Interviewer: The target is single-stranded DNA-binding protein from Rhodococcus: MALANLSGKGFIIGEIELKFIGDRPVANFPVAFNKDKKNESTGQWEKDKSAVIRCAAWGPLAEFVKENFDAKTEIELSGEFYIRPYEKDGETRQSAELTVRTVSSPIPKRKSNNDAPADPWGSA

The starting antibody Fv, numbered sequentially along its heavy (HC) and light (LC) chains, is: VH: EVQLQQSGAELVRAGSSVKMSCKASGYTFTNYAINWVKQRPGQGLEWIGYIYPGNGNTKYNEKFKGKTTLTVDKSSSTAYMQLRSLTSEDSAVYFCARAYFNYDTSDLDYWGQGTTLTVSS VL: DIQMTQTTSSLSASLGDRVTISCRASQDIEDNVNWYQQKPDGTVSLLIYYASSLQSGVPSRFSGSGSGTDYSLTISNLEQEDIATYFCQQAFVYPFTFGGGTKLEIK

Computed backbone of the complex, before any changes:
Amino acid sequence: MALANLSGKGFIIGEIELKFIGDRPVANFPVAFNKDKKNESTGQWEKDKSAVIRCAAWGPLAEFVKENFDAKTEIELSGEFYIRPYEKDGETRQSAELTVRTVSSPIPKRKSNNDAPADPWGSA
Amino acid sequence: EVQLQQSGAELVRAGSSVKMSCKASGYTFTNYAINWVKQRPGQGLEWIGYIYPGNGNTKYNEKFKGKTTLTVDKSSSTAYMQLRSLTSEDSAVYFCARAYFNYDTSDLDYWGQGTTLTVSS
Amino acid sequence: DIQMTQTTSSLSASLGDRVTISCRASQDIEDNVNWYQQKPDGTVSLLIYYASSLQSGVPSRFSGSGSGTDYSLTISNLEQEDIATYFCQQAFVYPFTFGGGTKLEIK
Repeated sequence: MALANLSGKGFIIGEIELKFIGDRPVANFPVAFNKDKKNESTGQWEKDKSAVIRCAAWGPLAEFVKENFDAKTEIELSGEFYIRPYEKDGETRQSAELTVRTVSSPIPKRKSNNDAPADPWGSA
Repeated sequence: EVQLQQSGAELVRAGSSVKMSCKASGYTFTNYAINWVKQRPGQGLEWIGYIYPGNGNTKYNEKFKGKTTLTVDKSSSTAYMQLRSLTSEDSAVYFCARAYFNYDTSDLDYWGQGTTLTVSS
Repeated sequence: DIQMTQTTSSLSASLGDRVTISCRASQDIEDNVNWYQQKPDGTVSLLIYYASSLQSGVPSRFSGSGSGTDYSLTISNLEQEDIATYFCQQAFVYPFTFGGGTKLEIK
């Protein structure tokens, strides 16, 4: 048996933390997945269901995510899902975790001087 | 279907510069990094670097910093590589390739046909 | 940088044979290896990613194996279209590096 796969489109809602374990980079970042519903009384949209999942990306993917994405980045991803217990304030708590396997459809976090044709000699 | 169409062969003199292109189609250009790879005749492949069209950010193999500049034109879905101060060591076939992430791995799932550069003295 | 070594630069085999191409990394790369095929006309295609995962559209006669520092590409039931040069590539860390290639010819 293998861990369940989870895929979906969500938002990065916090800081992307990059660190190295030995030679391997890892990026940790929270992703929110939301489903909205329309309130029939007001006609306004409100949250129906949501999940916040702590995502981990490794290796070149980790460096890519740290360098190219930020909070508020919309991201489509998939990976292996699990629950990790941890201790805080004397209580055992549960963290929803995703080891990221694929990433697509990101919105860039920063504009770069490389977005438009530029003098390549000036930017190198 | 994903396609990467590269510009034609170049014959240039040492000391000059050259700019080659890689036009993407069949997918959303801004969603995937474009990597560049050098292949000298009868030798292996060398990774040059990538450009992410979503924000224009680049990453270079240290061996190619100062030699190469990667750019994109989002309106034409085209990536460019410029090589400067050409020498005979720059004679090679240059490929562009789309990066895709699977299992922490960045694989190059679609490749252009290659652009042959010949540098003459 | 991680060095990738393919000690066999060329080999010949007959149609229908089983062929194994080896690749060694200078350190443990935890299965972060890809295999590419370059046909004689120069076109390059991804065959295997993450050591053993078959890329979509690639015939099942191709398989990858290995762990740690030692990896292999196996072609079972060799066909004429398999004439090519095969490259391994580590994707464990930047910069990505490739093996020197193994040219496969059919007798």

Designer: Every structure and binding outcome here is predicted from a modelled interface, not measured.

Interviewer: What is your verdict on HC G56Q/N102Q with LC A91W/V93I?

Designer: HC Gly56 has no steady contact, while HC Asn102 grazes target Arg101 and Thr102. Both LC residues brush target Pro60, and LC Val93 also target Asp23. Very unfavourable; predicted binding falls sharply. No reliable pose emerges, so no single swap can be blamed.

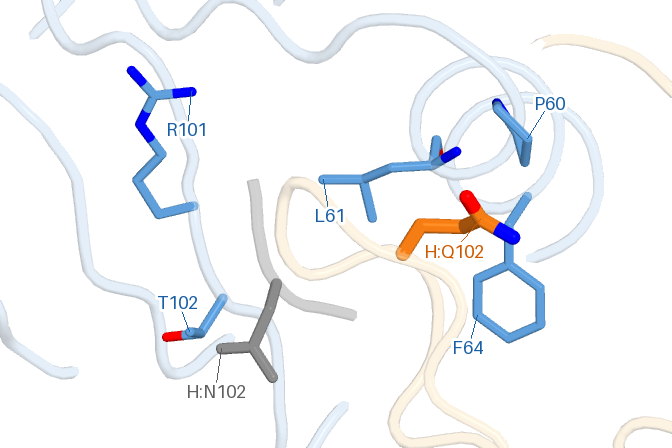
HC N102Q overlaid on the earlier pose near target Arg101 and Thr102, with the old side chain gray, the new orange and the target's residues blue. In every panel, a dashed line is a polar contact in that particular model; the text follows the consensus of the predictions, so the two can differ.

Interviewer: Which way does HC S106A with LC N32S shift predicted affinity?

Designer: HC Ser106 has no lasting contact, and LC Asn32 only skims target Arg24. Neither direction; predicted affinity is about unchanged. Neither replacement engages the target, suggesting these side chains contribute little. The starting design remains our template.

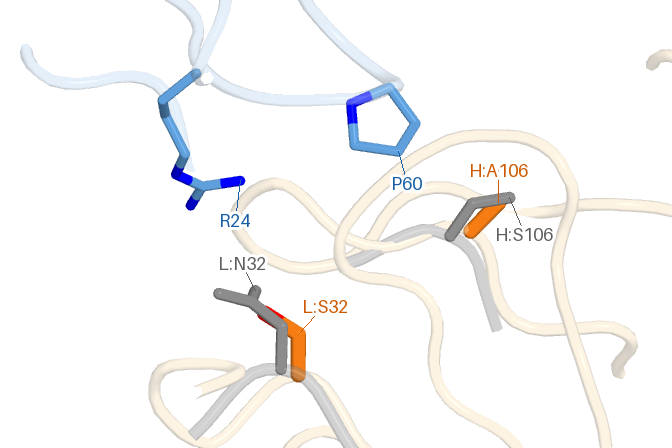
LC N32S and HC S106A, with target Arg24 and Pro60.

Interviewer: Is HC Y50G/I51V a stronger or weaker candidate?

Designer: HC Tyr50 lies against target Phe64 and hydrogen-bonds to Glu67 and Asn68 on the same helix; HC Ile51 has no steady contact. Much weaker, the prediction says. There is no convincing pose, probably because glycine removes both ring and hydroxyl.

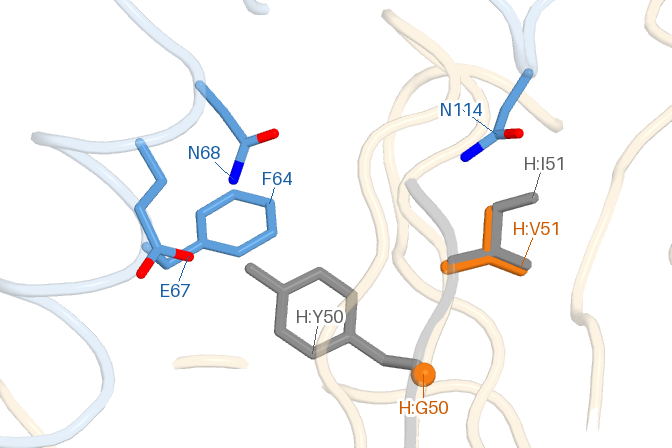
HC Y50G/I51V overlaid on the earlier pose, with target Phe64, Glu67 and Asn68.

Interviewer: Is HC N31R/Y50W/G56N/N102G worth pursuing?

Designer: HC Tyr50 holds the helix, HC Asn31 brushes target Ser105 and Pro106, and the other two touch little or nothing. No, it is predicted to bind far worse. The pose is uncertain; losing the tyrosine may matter again, but four swaps obscure the cause.

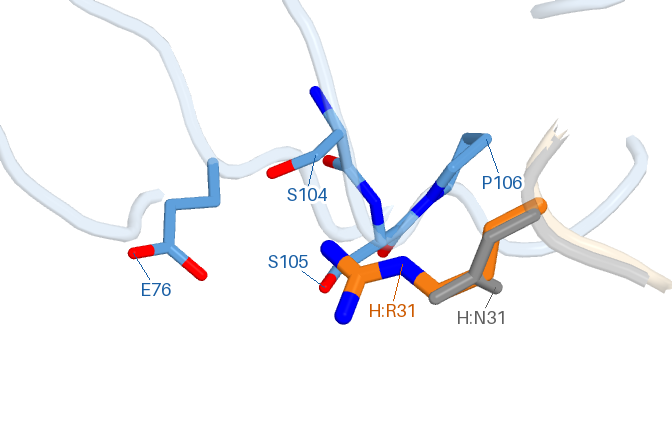
HC N31R overlaid on the earlier pose, with target Glu76, Ser105 and Pro106.

Interviewer: Is HC Y52R/D104N expected to hold the target more firmly than the template?

Designer: HC Tyr52 nestles against target Phe64, Asn68, Phe69 and Pro106. HC Asp104 salt-bridges target Arg24 and touches Trp58. No, far less firmly in the model, with no dependable pose. Putting charge into an aromatic patch and neutralising a salt bridge could both hurt.

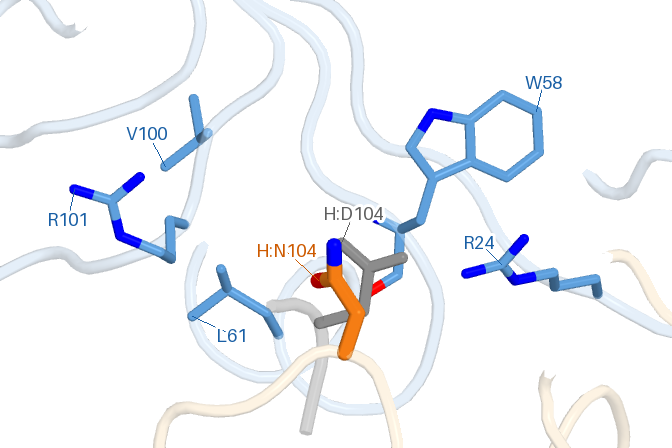
HC D104N, with target Arg24 and Trp58.

Interviewer: How do you judge HC Y52E/G56L/N57D/S106G?

Designer: HC Tyr52 occupies that patch, HC Asn57 hydrogen-bonds to target Asn68 and the Glu67 backbone, and the others lack steady contacts. Unfavourable; computed binding plunges. No pose is trustworthy, though two new carboxylates plausibly suit this acidic helix poorly.

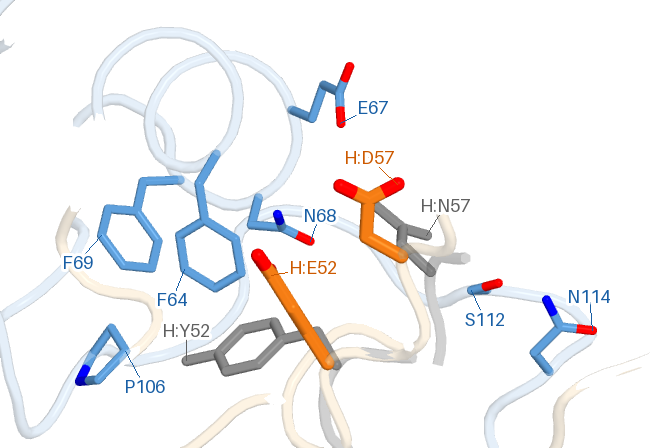
HC Y52E/N57D overlaid on the earlier pose, with target Phe64, Glu67, Asn68 and Phe69.

Interviewer: Where does HC N55S with LC S53D move modelled affinity?

Designer: HC Asn55 hydrogen-bonds to target Asn68; LC Ser53 has no steady partner. Upward; predicted affinity rises, and this becomes the template. HC Ser55 keeps the bond and adds packing there, while LC Asp53 stays unengaged. The pose shifts: HC Asn31 meets target Ser104, and HC Tyr52 hydrogen-bonds to the target Ser105 backbone. The shorter serine may allow a closer fit, though neither swap is isolated.

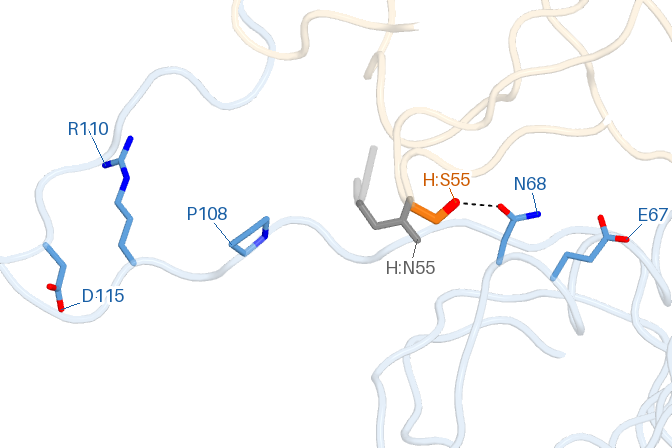
HC N55S, with target Glu67 and Asn68.

Interviewer: Would HC T30D/N57W be a stronger or weaker candidate?

Designer: HC Thr30 grazes target Ser105, and HC Asn57 bonds to the target Glu67 backbone. Far weaker, by prediction. The complex has no clear arrangement; tryptophan may lose that bond and crowd the helix.

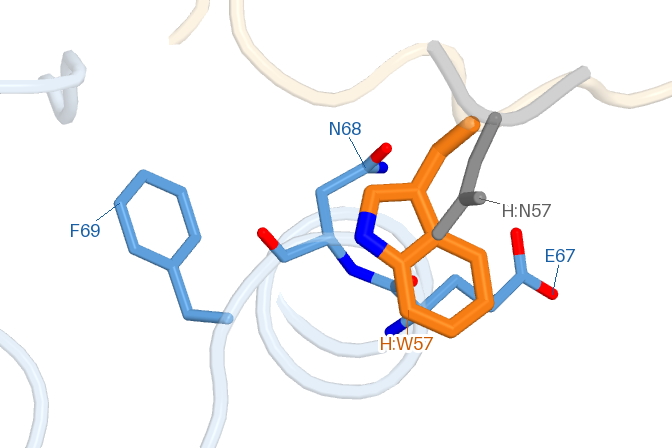
HC N57W overlaid on the earlier pose, with target Glu67, Asn68 and Phe69.

Interviewer: Does HC G54D with LC V93I merit pursuing?

Designer: HC Gly54 skims target Ser105, and LC Val93 skims target Asp23 and Pro60. No, modelled binding is much worse, without a reliable pose. Such faint contacts don't explain the loss.

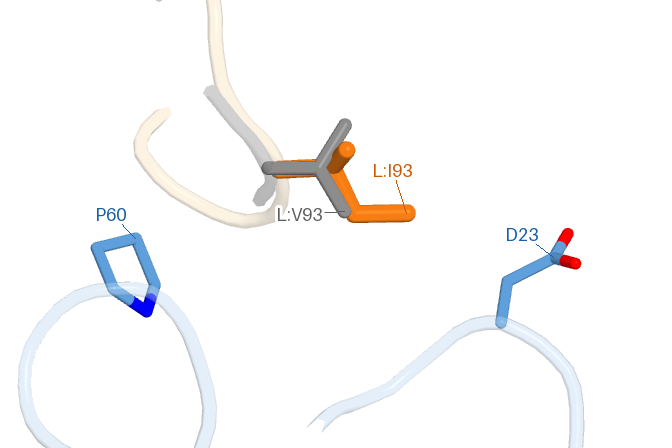
LC V93I, with target Asp23 and Pro60.

Interviewer: I'm curious whether HC N31K/D107T is expected to grip more firmly.

Designer: HC Asn31 rests against target Ser104; HC Asp107 has no stable contact. Yes, far more firmly in the prediction, so both swaps enter the template. HC Lys31 salt-bridges target Glu76 and lies against Ser104 and Ile107 of the target. Its length and charge probably help, although HC Thr107, still unengaged, could contribute indirectly.

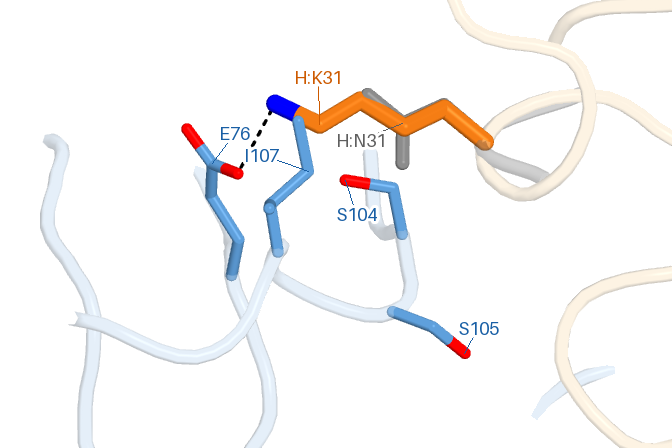
HC N31K, with target Glu76, Ser104 and Ile107.

Interviewer: What verdict does HC K59R/Y103K get?

Designer: HC Lys59 salt-bridges target Glu63 and Glu67. HC Tyr103 leans on target Arg101, their backbones hydrogen-bonded. Unfavourable; expected binding drops steeply. No credible pose appears; replacing a ring with a positive charge beside arginine may cause repulsion.

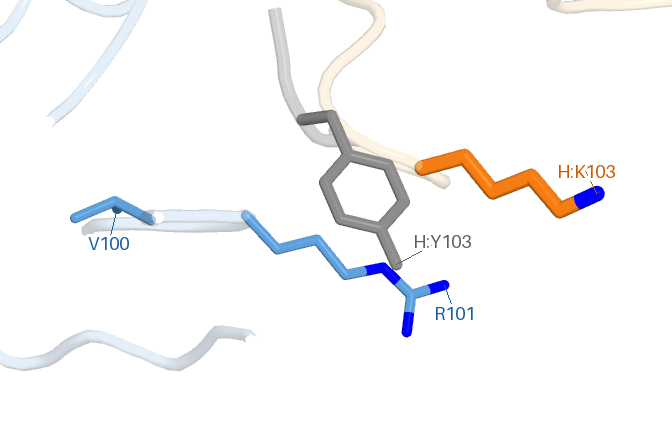
HC Y103K overlaid on the earlier pose, with target Val100 and Arg101.

Interviewer: Predict the direction for HC Y52V/S55Y/F101V/N102E.

Designer: HC Tyr52 and HC Ser55 meet around target Asn68, HC Phe101 covers target Pro60, Leu61 and Phe64, and HC Asn102 now hydrogen-bonds to target Arg101. Downward; predicted affinity falls greatly. The pose is unresolved, but shrinking two aromatics to valine likely sacrifices hydrophobic packing.

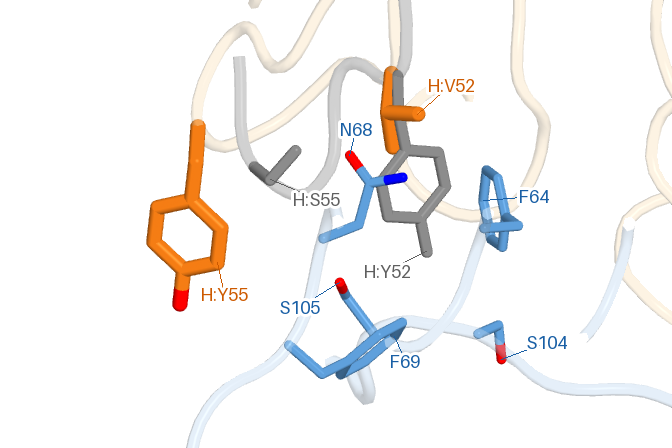
HC Y52V/S55Y overlaid on the earlier pose, with target Phe64, Asn68 and Phe69.

Interviewer: Is HC K59R/Y103K/D104G with LC V93R a stronger or weaker candidate?

Designer: HC Lys59 pairs with the helix glutamates, HC Tyr103 with target Arg101, and HC Asp104 with target Arg24 and Trp58. LC Val93 brushes target Asp23 and Pro60. Stronger, the model suggests, and all four join the template.

HC Arg59 keeps both salt bridges and adds packing against target Glu67. HC Lys103 hardly reaches target Arg101, but HC Gly104 takes over the backbone bond. LC Arg93 salt-bridges target Asp23. Since HC K59R/Y103K alone fares badly, one or both added swaps make the difference, perhaps through glycine's flexibility or the new charge pair.

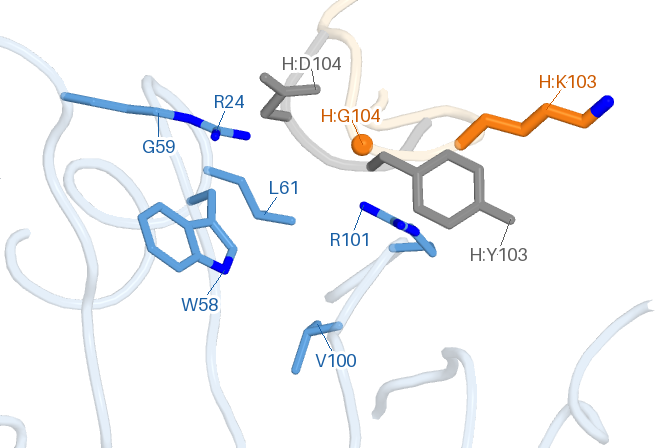
HC Y103K/D104G, with target Arg24, Trp58 and Arg101.

Interviewer: Is HC R59F/F101M with LC E30D/F92L worth taking further?

Designer: HC Arg59 holds the glutamates and HC Phe101 the hydrophobic patch. LC Glu30 salt-bridges target Arg24, and LC Phe92 grazes target Pro60. No, computed binding is far worse. With no dependable pose, lost salt bridges and ring packing are only likely causes.

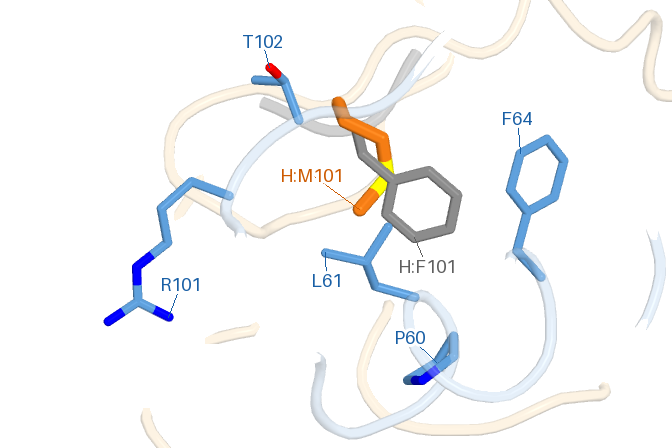
HC F101M overlaid on the earlier pose, with target Pro60, Leu61 and Phe64.

Interviewer: Is HC R59V/F101E with LC F92I/Y94K predicted to bind more firmly?

Designer: The first three positions have the contacts just described, and LC Tyr94 presses against target Pro60 and Glu63. No, much less firmly, as modelled. The placement is uncertain, but valine cannot form salt bridges, and glutamate probably suits the hydrophobic patch badly.

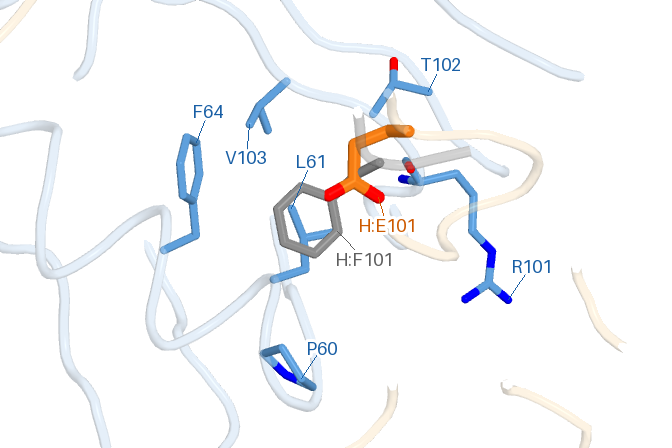
HC F101E overlaid on the earlier pose, with target Pro60, Leu61 and Phe64.

Interviewer: Your verdict on HC T28A/R59Y with LC E30Q/F96V?

Designer: HC Thr28 touches target Ile107, LC Phe96 touches target Pro60, and the other two supply salt bridges. Unfavourable; predicted binding falls a long way. HC Ala28 keeps its contact, but HC Tyr59 scarcely reaches the glutamates, LC Gln30 only hydrogen-bonds to target Arg24, and LC Val96 loses contact. HC Tyr50 also loses its bond to target Glu67. New LC contacts with target Asp23 and Glu63 apparently cannot compensate.

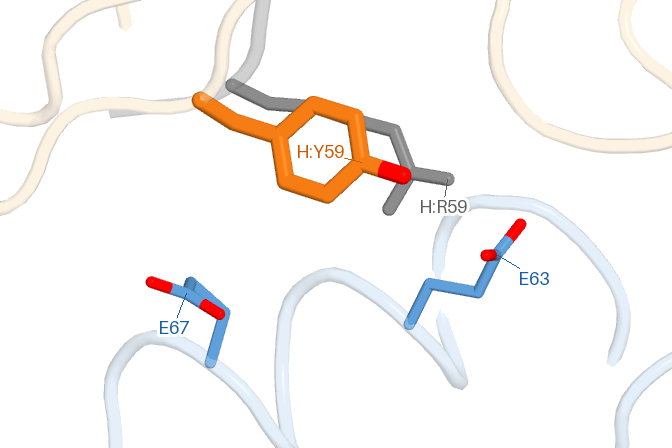
HC R59Y, with target Glu63 and Glu67.

Interviewer: Which way does HC Y52L with LC E30Y send computed affinity?

Designer: HC Tyr52 contacts target Phe64, Asn68 and Phe69 and hydrogen-bonds to target Ser105; LC Glu30 pairs with target Arg24. Downward; predicted affinity drops sharply. HC Leu52 keeps some packing but loses target Phe69 and Ser105, and HC Ser55 releases target Asn68. LC Tyr30 touches target Arg24 and hydrogen-bonds to target Asp23, without a salt bridge. Lost polar contacts on either chain could be responsible.

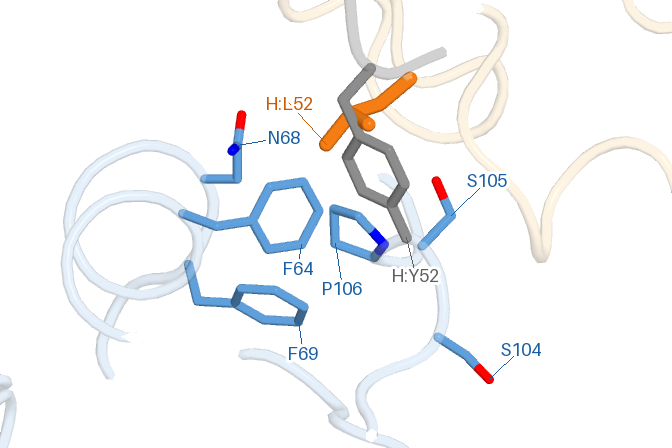
HC Y52L, with target Phe64, Asn68, Phe69 and Ser105.

Interviewer: Which design is best overall?

Designer: The one carrying HC N31K/N55S/K59R/Y103K/D104G/D107T and LC S53D/V93R, predicted to bind far better than the start: VH: EVQLQQSGAELVRAGSSVKMSCKASGYTFTKYAINWVKQRPGQGLEWIGYIYPGSGNTRYNEKFKGKTTLTVDKSSSTAYMQLRSLTSEDSAVYFCARAYFNKGTSTLDYWGQGTTLTVSS VL: DIQMTQTTSSLSASLGDRVTISCRASQDIEDNVNWYQQKPDGTVSLLIYYASDLQSGVPSRFSGSGSGTDYSLTISNLEQEDIATYFCQQAFRYPFTFGGGTKLEIK

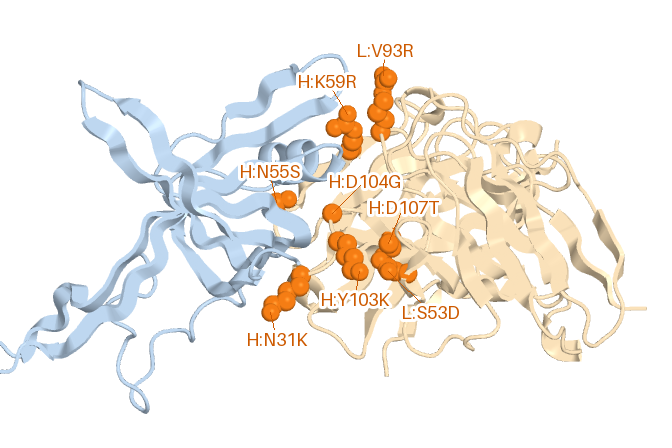
The final complex, with the target pale blue, the binder pale orange and changed side chains as orange spheres.

Interviewer: What does this target want from a binder?

Designer: The predictions favour aromatics over the target's helical surface around Pro60, Leu61 and Phe64: HC Tyr50, HC Tyr52, HC Phe101, LC Tyr94 and LC Phe96. The two HC tyrosines add hydrogen bonds, as do small, polar HC Ser55 and HC Asn57.

They also favour complementary charges around that core: HC Lys31 for target Glu76, HC Arg59 for target Glu63 and Glu67, LC Arg93 for target Asp23, and LC Glu30 for target Arg24.

They disfavour replacing those aromatics, adding bulk at HC 55 or 57, removing the charge at HC 59, and introducing HC K59R/Y103K without its accompanying swaps. Because every variant combines swaps, each single-position preference remains an inference.